Client: What surface does this antibody Fv cover on its target, the acyl carrier protein from Streptomyces achromogenes?

The target sequence is: MNYDDLAGLLVRMFDIDPVDLSPGTTLQQLDLDSLASVELAVACNEQFNTAVEETSFTPEHRLADIVTLLRPTGPSHQPNPRTGQGTKTDTDKQRQRRGR

The starting design is: VH: EVQLVESGGGLVQPGGSLRLSCAASGFTLSEYAIHWVRQAPGKGLEWVGLIKPSRGILIYDPKFQDRATISADNSKNTAYLQMNSLRAEDTAVYYCARNHKKSIKYWGQGTLVTVSS VL: DIQMTQSPSSLSASVGDRVTITCRASRDIHDYLNWYQQKPGKAPKVLIYYTDELEEGVPSRFSGSGSGTDYTLTISSLQPEDFATYYCLQYLSNQFTFGQGTKVEIK

The predicted pose of the binder on its target:
């Protein structure tokens, strides 16, 4: 799943001018409220076979951030008593490929 | 009522310039993407570029980027297309158009530009 | 740059015929495709946006379909007012490209 897949879903679901869509566009800039953001998360999980928590999207999230949140994480991570911390996600490579 | 009216067409010489106006009424132009599209006689539609003033967005088809300038004057509720270094192939009806939701829906009547010696 | 190949370039048909017009993109355009109708001396009129969504006031005999690179406009039963030129427009990533058009003429 990539940026273009997410942008297409947004155009299908909402009355958005496609001109406004870019990796740097925030949900707030699209005038998507908390209900719309939950609807988007649910639709993403269905369309892209992901499992993001339905309230994970915030108004400050850029569309590039949402693409990153929808990426599969690495191998399953669970807190280990010896380590105490979770796995990291790789969020930066998508933004660099979308540079000017 | 949403209306767009193009003006500024006419006869120009090769190598000359044109400045077309797109006067908007019934809506605030700065809040919408305004597209410029042209059509040579007997030919298909060709996208030139767009401006969306409220978002600071200005995009050109690469074919025109070196000689076209799209702008807007929000106090006149008007968008403009300036083209320089005109050639015979720039002869066309020039349209401006506004989006509605997901589509370019509202179109002006067009203004004819003829580039001829 | 994304190229659009529209076919056929023209066709002749009778009232009542089913008409199919296709556009093929040079790459996946993620359903970012609209269909326009244009009559001589008039500005284009949008029929279908985002592949298959019918614009308000457009008769239901018009429909759109497709995905990926291949998209289709269908007129289920051609009416006298449908003789016109039809264009597709792709708009992926704010790159706007019209197909070259399909002229639908009276047989």
């Amino acid at each position: 799943m990539n940026y273009d897949d997410l942008a297409g879903l947004l155009v299908r679901m909402f009355d958005i001018d496609p001109v406004d869509l870019s990796p740097g566009t925030t949900l707030q800039q699209l005038d998507l409220d908390s209900l719309a953001s939950v609807e988007l998360a649910v639709a993403c999980n269905e369309q892209f076979n992901t499992a993001v928590e339905e309230t994970s999207f915030t108004p400050e999230h850029r569309l590039a951030d949402i693409v990153t949140l929808l990426r599969p994480t690495g191998p399953s991570h669970q807190p280990n008593p010896r380590t105490g911390q979770g796995t990291k996600t790789d969020t930066d490579k998508q933004r660099q490929r979308r540079g000017r | 009522e949403v209306q767009l009216v193009e003006s500024g067409g006419g006869l120009v010489q090769p190598g000359g310039s044109l400045r077309l106006s797109c006067a908007a009424s019934g809506f605030t132009l700065s809040e919408y993407a305004i597209h410029w599209v042209r059509q040579a006689p007997g030919k298909g539609l060709e996208w030139v570029g767009l401006i969306k003033p409220s978002r600071g967005i200005l995009i050109y088809d690469p074919k025109f980027q070196d000689r076209a300038t799209i702008s807007a004057d929000n106090s006149k509720n008007t968008a403009y297309l300036q083209m320089n270094s005109l050639r015979a192939e720039d002869t066309a009806v020039y349209y401006c158009a506004r989006n509605h939701k997901k589509s370019i829906k509202y179109w002006g009547q067009g203004t004819l530009v003829t580039v001829s010696s | 740059d994304i190229q659009m190949t529209q076919s056929p370039s023209s066709l002749s048909a009778s009232v009542g015929d089913r008409v199919t017009i296709t556009c093929r993109a040079s790459r996946d355009i993620h359903d970012y495709l609209n269909w326009y109708q244009q009559k001589p001396g008039k500005a284009p009129k949008v029929l279908i946006y985002y592949t298959d969504e019918l614009e308000e006031g457009v008769p239901s005999r018009f429909s759109g379909s497709g995905s990926g690179t291949d998209y289709t406009l269908t007129i289920s039963s051609l009416q006298p007012e449908d003789f016109a030129t039809y264009y597709c427009l792709q708009y992926l990533s704010n790159q706007f490209t019209f197909g070259q058009g399909t002229k639908v003429e009276i047989k």

Consultant: It covers a largely helical patch near the N-terminus. The target's nonpolar A7, V11, P18 and V19 lie among acidic D4, D5, D15, D17 and D20, with basic R12 alongside. I call binder residues heavy or light, and numbering runs sequentially along each chain. All structures and outcomes here are computed predictions, and none comes from an experiment.

Client: The starting design is our template, the best so far, against which a mutant is judged. Light D52 in CDR-L2 forms a salt bridge with target R12. What does D52W do?

Consultant: Predicted binding is weaker. No reliable pose emerges, but tryptophan cannot replace the negative charge, so losing the salt bridge is a plausible cause.

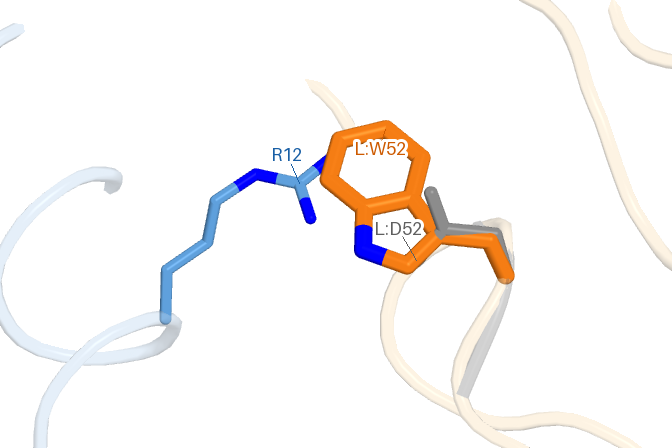
Light D52W is laid onto the template's pose near target R12, with the old side chain gray, the new one orange and target residues blue. These views use one predicted model apiece and draw its polar contacts as dashes; some don't hold up in repeat predictions, and the text doesn't count them.

Client: Heavy K102 in CDR-H3 rests against target V11 and hydrogen-bonds to its backbone. How about K102N?

Consultant: That is expected to hurt. The new contacts are uncertain. Perhaps a short, polar amide is poorly accommodated beside the nonpolar valine.

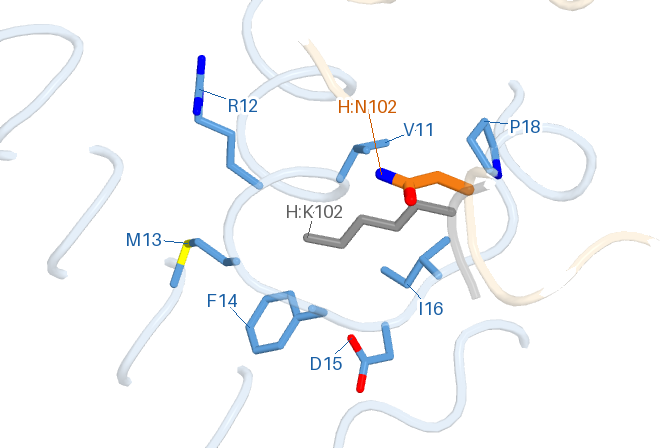
Heavy K102N is overlaid on the template's pose beside target V11 through I16 and P18.

Client: Suppose we combine light H30T, L33V and N94G. In CDR-L1, H30 touches target D4 and hydrogen-bonds to D5, while L33 has no consistent contact. N94 in CDR-L3 meets target V19 and hydrogen-bonds to its backbone.

Consultant: Predicted affinity decreases, and the mutant has no clear placement. The smaller residues at light 30 and 94 may give up contacts at two separate spots, though I cannot apportion the loss.

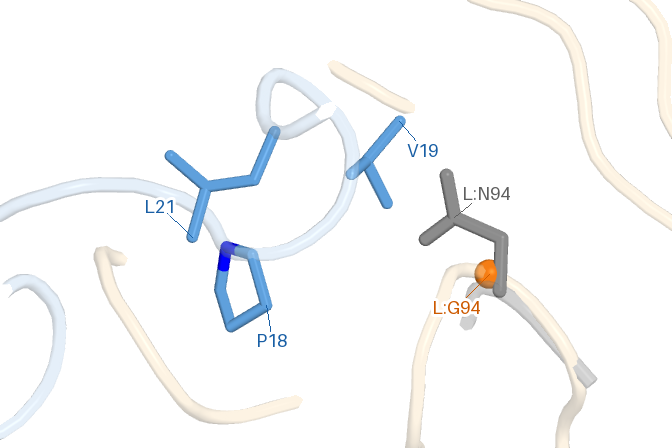
Light N94G is superimposed on the template's pose near target P18, V19 and L21.

Client: What about heavy K101R with light Y50N and S93P? Heavy K101 in CDR-H3 pairs with target D15. Light Y50 in CDR-L2 covers target G8, V11 and R12 and hydrogen-bonds to the G8 backbone, while light S93 in CDR-L3 grazes target D4.

Consultant: These are predicted to destabilize the complex greatly. Without a dependable pose I can only infer why: asparagine removes a broad aromatic surface, proline may distort the loop, and arginine keeps the charge but changes its geometry.

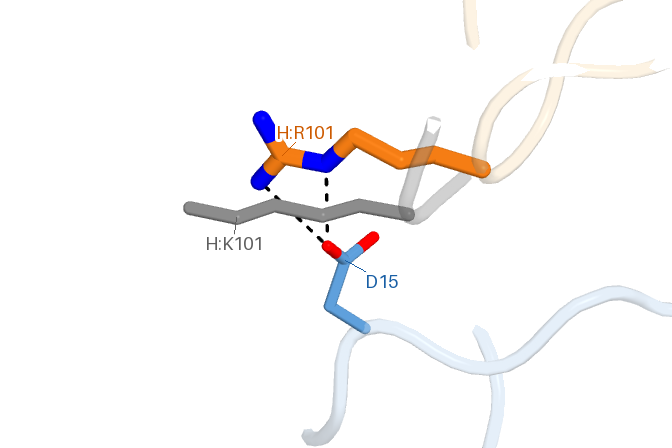
Heavy K101R is shown with target D15.

Client: Take heavy K101R and light N94G again, now with light Y32R. That CDR-L1 tyrosine lies over target A7, G8 and V11, hydrogen-bonding to the backbone of the first two.

Consultant: The combination is predicted to be harmful, and its contacts are unresolved. A charged arginine may suit that nonpolar helix face less well than a ring, but the other mutations could also be responsible.

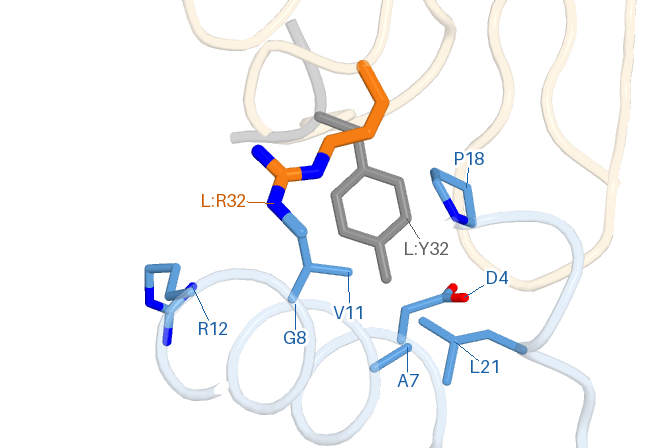
Light Y32R appears among target residues including A7, G8, V11 and R12.

Client: Light D31 in CDR-L1 also has a salt bridge to target R12. What happens with D31W?

Consultant: Predicted affinity falls, with no trustworthy pose. As at light 52, a bulky neutral ring replaces an acid, which suggests that this area prefers negative charge, a small side chain, or both.

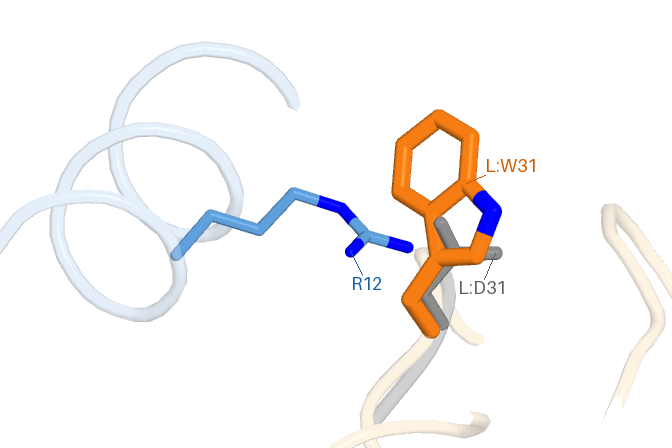
Light D31W is laid onto the template's pose next to target R12.

Client: Heavy R55 in CDR-H2 lies against target D20 and forms a salt bridge with it. And R55H?

Consultant: It is predicted to destabilize the complex. The mutant's geometry is uncertain, but histidine is shorter and mostly uncharged at neutral pH, so it probably partners the aspartate less well.

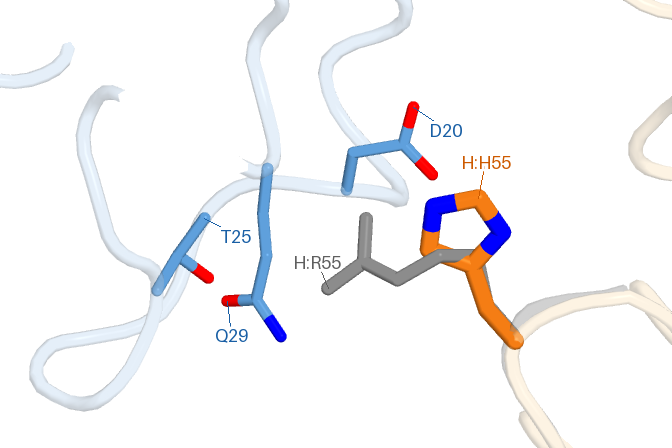
Heavy R55H is overlaid on the template's pose with target D20, T25 and Q29.

Client: Back at heavy K102, which contacts target V11 and its backbone, what does K102A do?

Consultant: It is predicted to be harmless, with no real gain, so the template is still the starting design. Alanine touches target P18 and the binder shifts. Heavy A33 leaves target V19, heavy N99 stops packing against D17, and light Y32 loses its hydrogen bond to A7. Lysine thus seems dispensable, and asparagine's trouble may lie in its own polarity or shape.

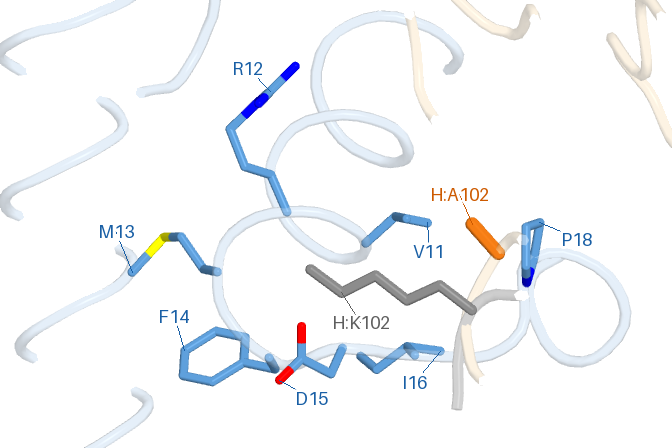
Heavy K102A is shown beside target V11 through I16 and P18.

Client: Consider heavy E31D and N99Q with light Y32F. Heavy E31 in CDR-H1 has no lasting contact, heavy N99 in CDR-H3 hydrogen-bonds to target D17, and light Y32 is the ring over target A7, G8 and V11.

Consultant: Predicted binding is much stronger, and this mutant becomes the template. Light F32 covers the same residues without the hydrogen bonds, heavy Q99 now leans on target V19, and heavy K102 also reaches target P18. Heavy D31 still has no steady partner. A better fit to the nonpolar surface may explain the gain, but no single mutation can take the credit.

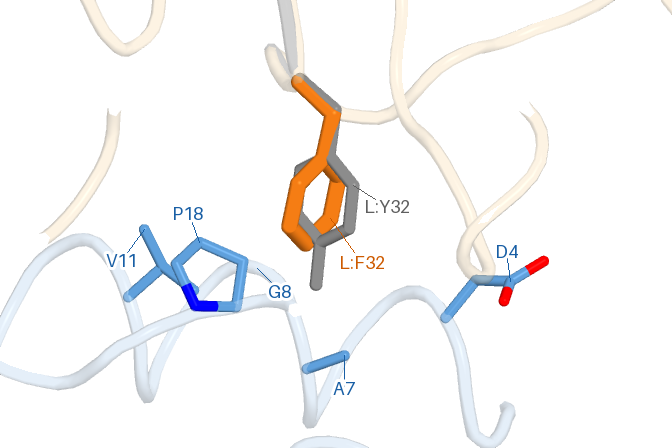
Light Y32F is shown with target D4, A7, G8, V11 and P18, with the old binder laid onto the new pose.

Client: On this template, heavy K52 in CDR-H2 forms salt bridges with both target D17 and D20. How does K52R fare?

Consultant: Predicted affinity decreases sharply, and no convincing pose is found. Since the charge is retained, I suspect shape: arginine's broad guanidinium group may not fit where lysine's compact tip serves both acids.

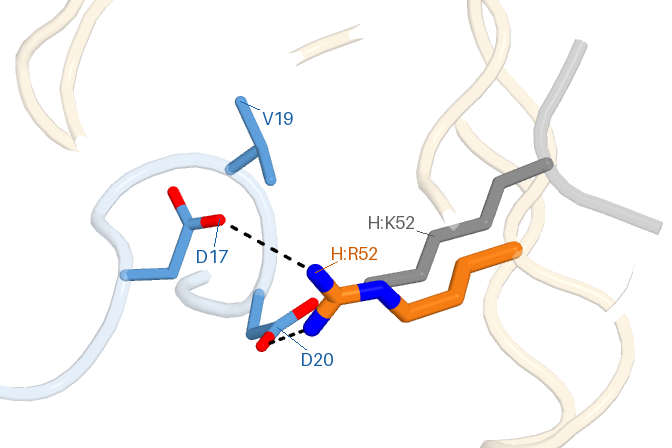
Heavy K52R appears with target D17, V19 and D20.

Client: What of light H30S, D31G and L92G together? H30 contacts target D4 and D5, D31 pairs with target R12, and L92 in CDR-L3 sits against target D4.

Consultant: They are expected to hurt badly. The new contacts cannot be assigned, but trimming all three side chains probably strips packing and a salt bridge from the target's first helix. The glycines may also loosen the loops.

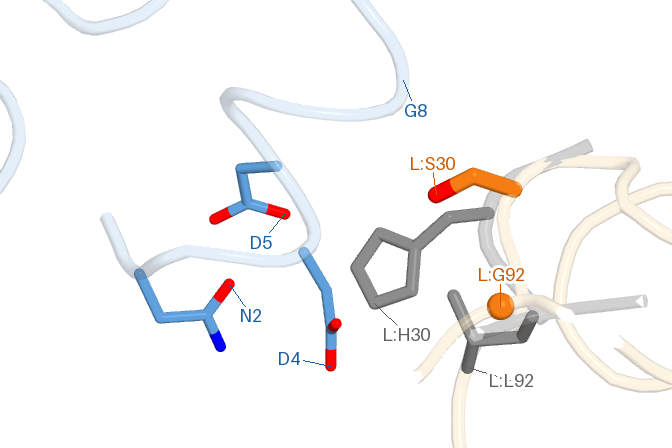
Light H30S and L92G are shown near target N2, D4, D5 and G8.

Client: Light E53 in CDR-L2 makes no regular contact. Does reversing its charge with E53R matter?

Consultant: Predicted binding is essentially unchanged, so the template keeps glutamate. The arginine only brushes target V11 and R12, suggesting that this position is too peripheral for its charge to count much.

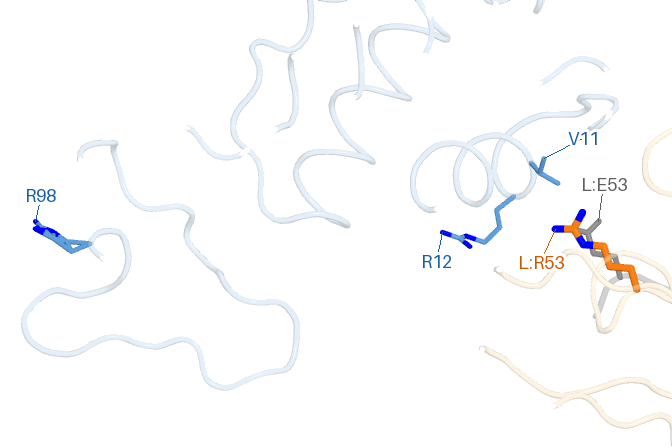
Light E53R is drawn with target V11, R12 and R98.

Client: Light Y91 in CDR-L3 rests on target P18. What about Y91L?

Consultant: That is predicted to be very harmful, leaving no well-defined pose. Aromatic rings often stack favorably against proline, and a branched leucine may be unable to replace that flat face.

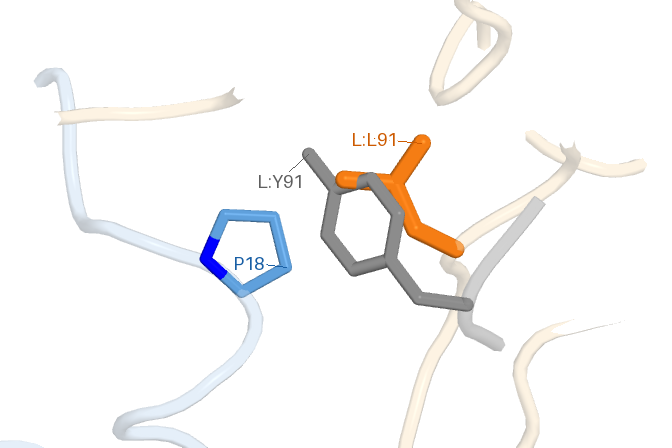
Light Y91L is shown beside target P18.

Client: Suppose heavy R55H comes with heavy I57L and light F32W. Heavy R55 pairs with target D20, heavy I57 in CDR-H2 touches target V19, and light F32 covers target A7, G8 and V11.

Consultant: Predicted binding is far weaker. Heavy H55 touches target D20 without the salt bridge, heavy L57 still meets V19, and light W32 extends to P18 and L21. Meanwhile, heavy K101 loses its packing against target D15, and light Y50 its hydrogen bond to G8. R55H is unfavorable alone in the starting design, so it probably contributes, and the larger ring may also disturb its neighbors.

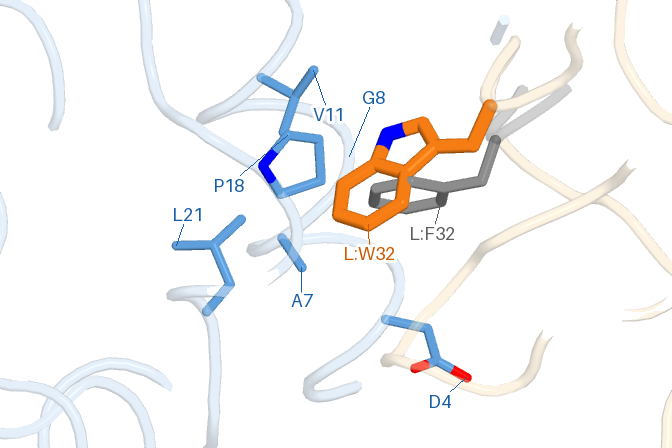
Light F32W appears with target D4, A7, G8, V11, P18 and L21.

Client: And light Y50W, E53Y and F96M? Y50 lies against target V11 and R12 and hydrogen-bonds to the G8 backbone. E53 has no stable contact, and F96 in CDR-L3 just skims target V19.

Consultant: This mutant is predicted to destabilize the complex severely. Light W50 keeps the packing but lacks the hydrogen bond, Y53 finds no steady partner, and M96 remains marginal. The binder moves, bringing light F32 onto target P18 and breaking heavy K102's hydrogen bond to V11. Tyrosine at light 50 may help set the pose, though no mutant isolates it.

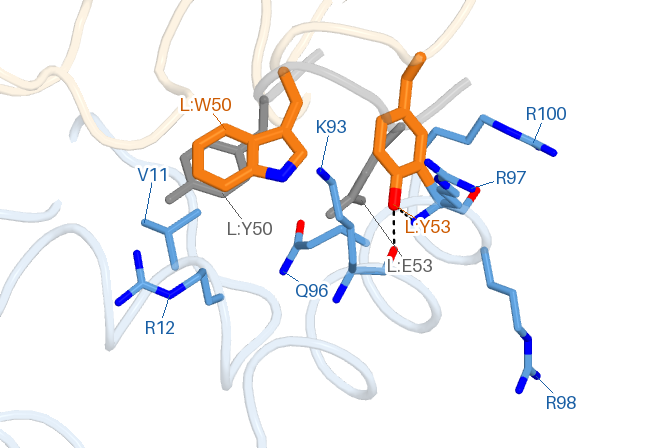
Light Y50W and E53Y are shown with target residues including V11, R12, R97 and R98.

Client: In the current template, light S93 hydrogen-bonds to target D4. What does S93N do?

Consultant: Predicted affinity increases, and the mutation joins the template. Asparagine hydrogen-bonds to the same aspartate, so the contacts do not explain the gain. Its longer side chain might offer better geometry.

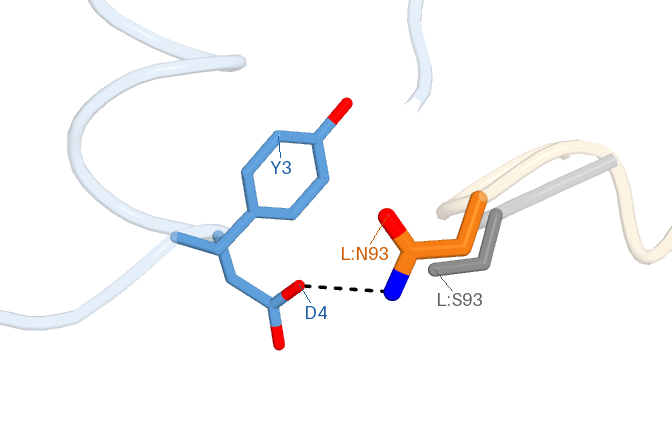
Light S93N is drawn beside target Y3 and D4.

Client: How about light T51Y, Y91R and N94F? T51 in CDR-L2 has no persistent contact, Y91 rests on target P18, and N94 touches target V19 and hydrogen-bonds to its backbone.

Consultant: Together they are expected to hurt greatly, so the template stands. There is no reliable structure to inspect. Losing the ring at light 91 would fit the Y91L result, and a phenylalanine side chain at light 94 cannot hydrogen-bond as asparagine does.

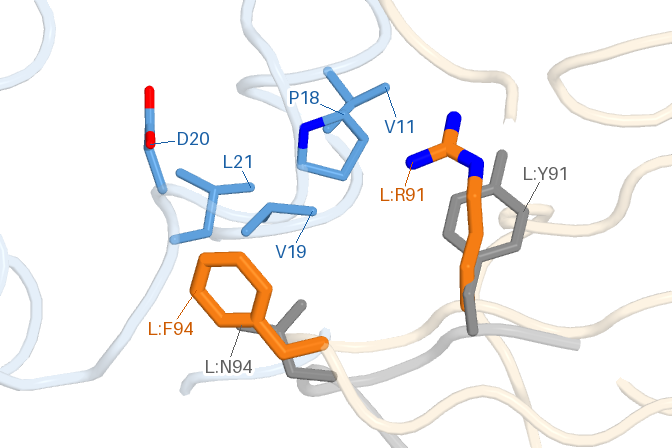
Light N94F and Y91R are overlaid on the template's pose near target V11 and P18 through L21.

Client: Which design comes out best overall?

Consultant: The one carrying heavy E31D and N99Q with light Y32F and S93N. Its predicted binding is much stronger than the starting design's, and its interface is modelled with confidence.

Its sequence is: VH: EVQLVESGGGLVQPGGSLRLSCAASGFTLSDYAIHWVRQAPGKGLEWVGLIKPSRGILIYDPKFQDRATISADNSKNTAYLQMNSLRAEDTAVYYCARQHKKSIKYWGQGTLVTVSS VL: DIQMTQSPSSLSASVGDRVTITCRASRDIHDFLNWYQQKPGKAPKVLIYYTDELEEGVPSRFSGSGSGTDYTLTISSLQPEDFATYYCLQYLNNQFTFGQGTKVEIK

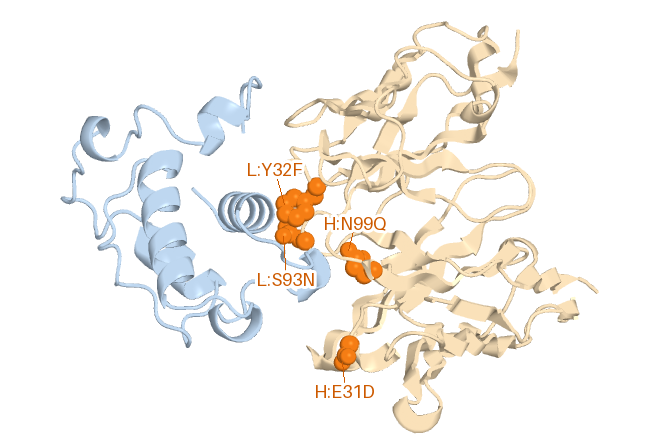
The whole final complex is shown with the target pale blue, the binder pale orange and the side chains that differ from the start as orange spheres.

Client: So what does this target want from a binder?

Consultant: The predictions favor aromatic rings over its nonpolar patch: light F32 on target A7, G8 and V11, light Y50 on V11 and R12, and light Y91 on P18. Target V19 is surrounded by heavy A33, L50, I57 and Q99, with light N94 hydrogen-bonding to its backbone.

Around that core, they favor matched charges and polar groups. Heavy K52 pairs with target D17 and D20, heavy R55 with D20, and heavy K101 with D15. Light R27, H30, L92 and N93 gather around target D4. Aspartate is preferred to tryptophan at light 31 and 52, although their starting salt bridges to target R12 are absent from the final model, where light D31 pairs with target R97.

Heavy 102 tolerates alanine and light 53 arginine, without predicted benefit. The predictions argue against asparagine at heavy 102, histidine at heavy 55 and, less certainly because they come in combinations, glycines or tryptophans in the light-chain contacts. They strongly disfavor arginine at heavy 52 and leucine at light 91, where matching charge or hydrophobicity seems insufficient without the matching shape.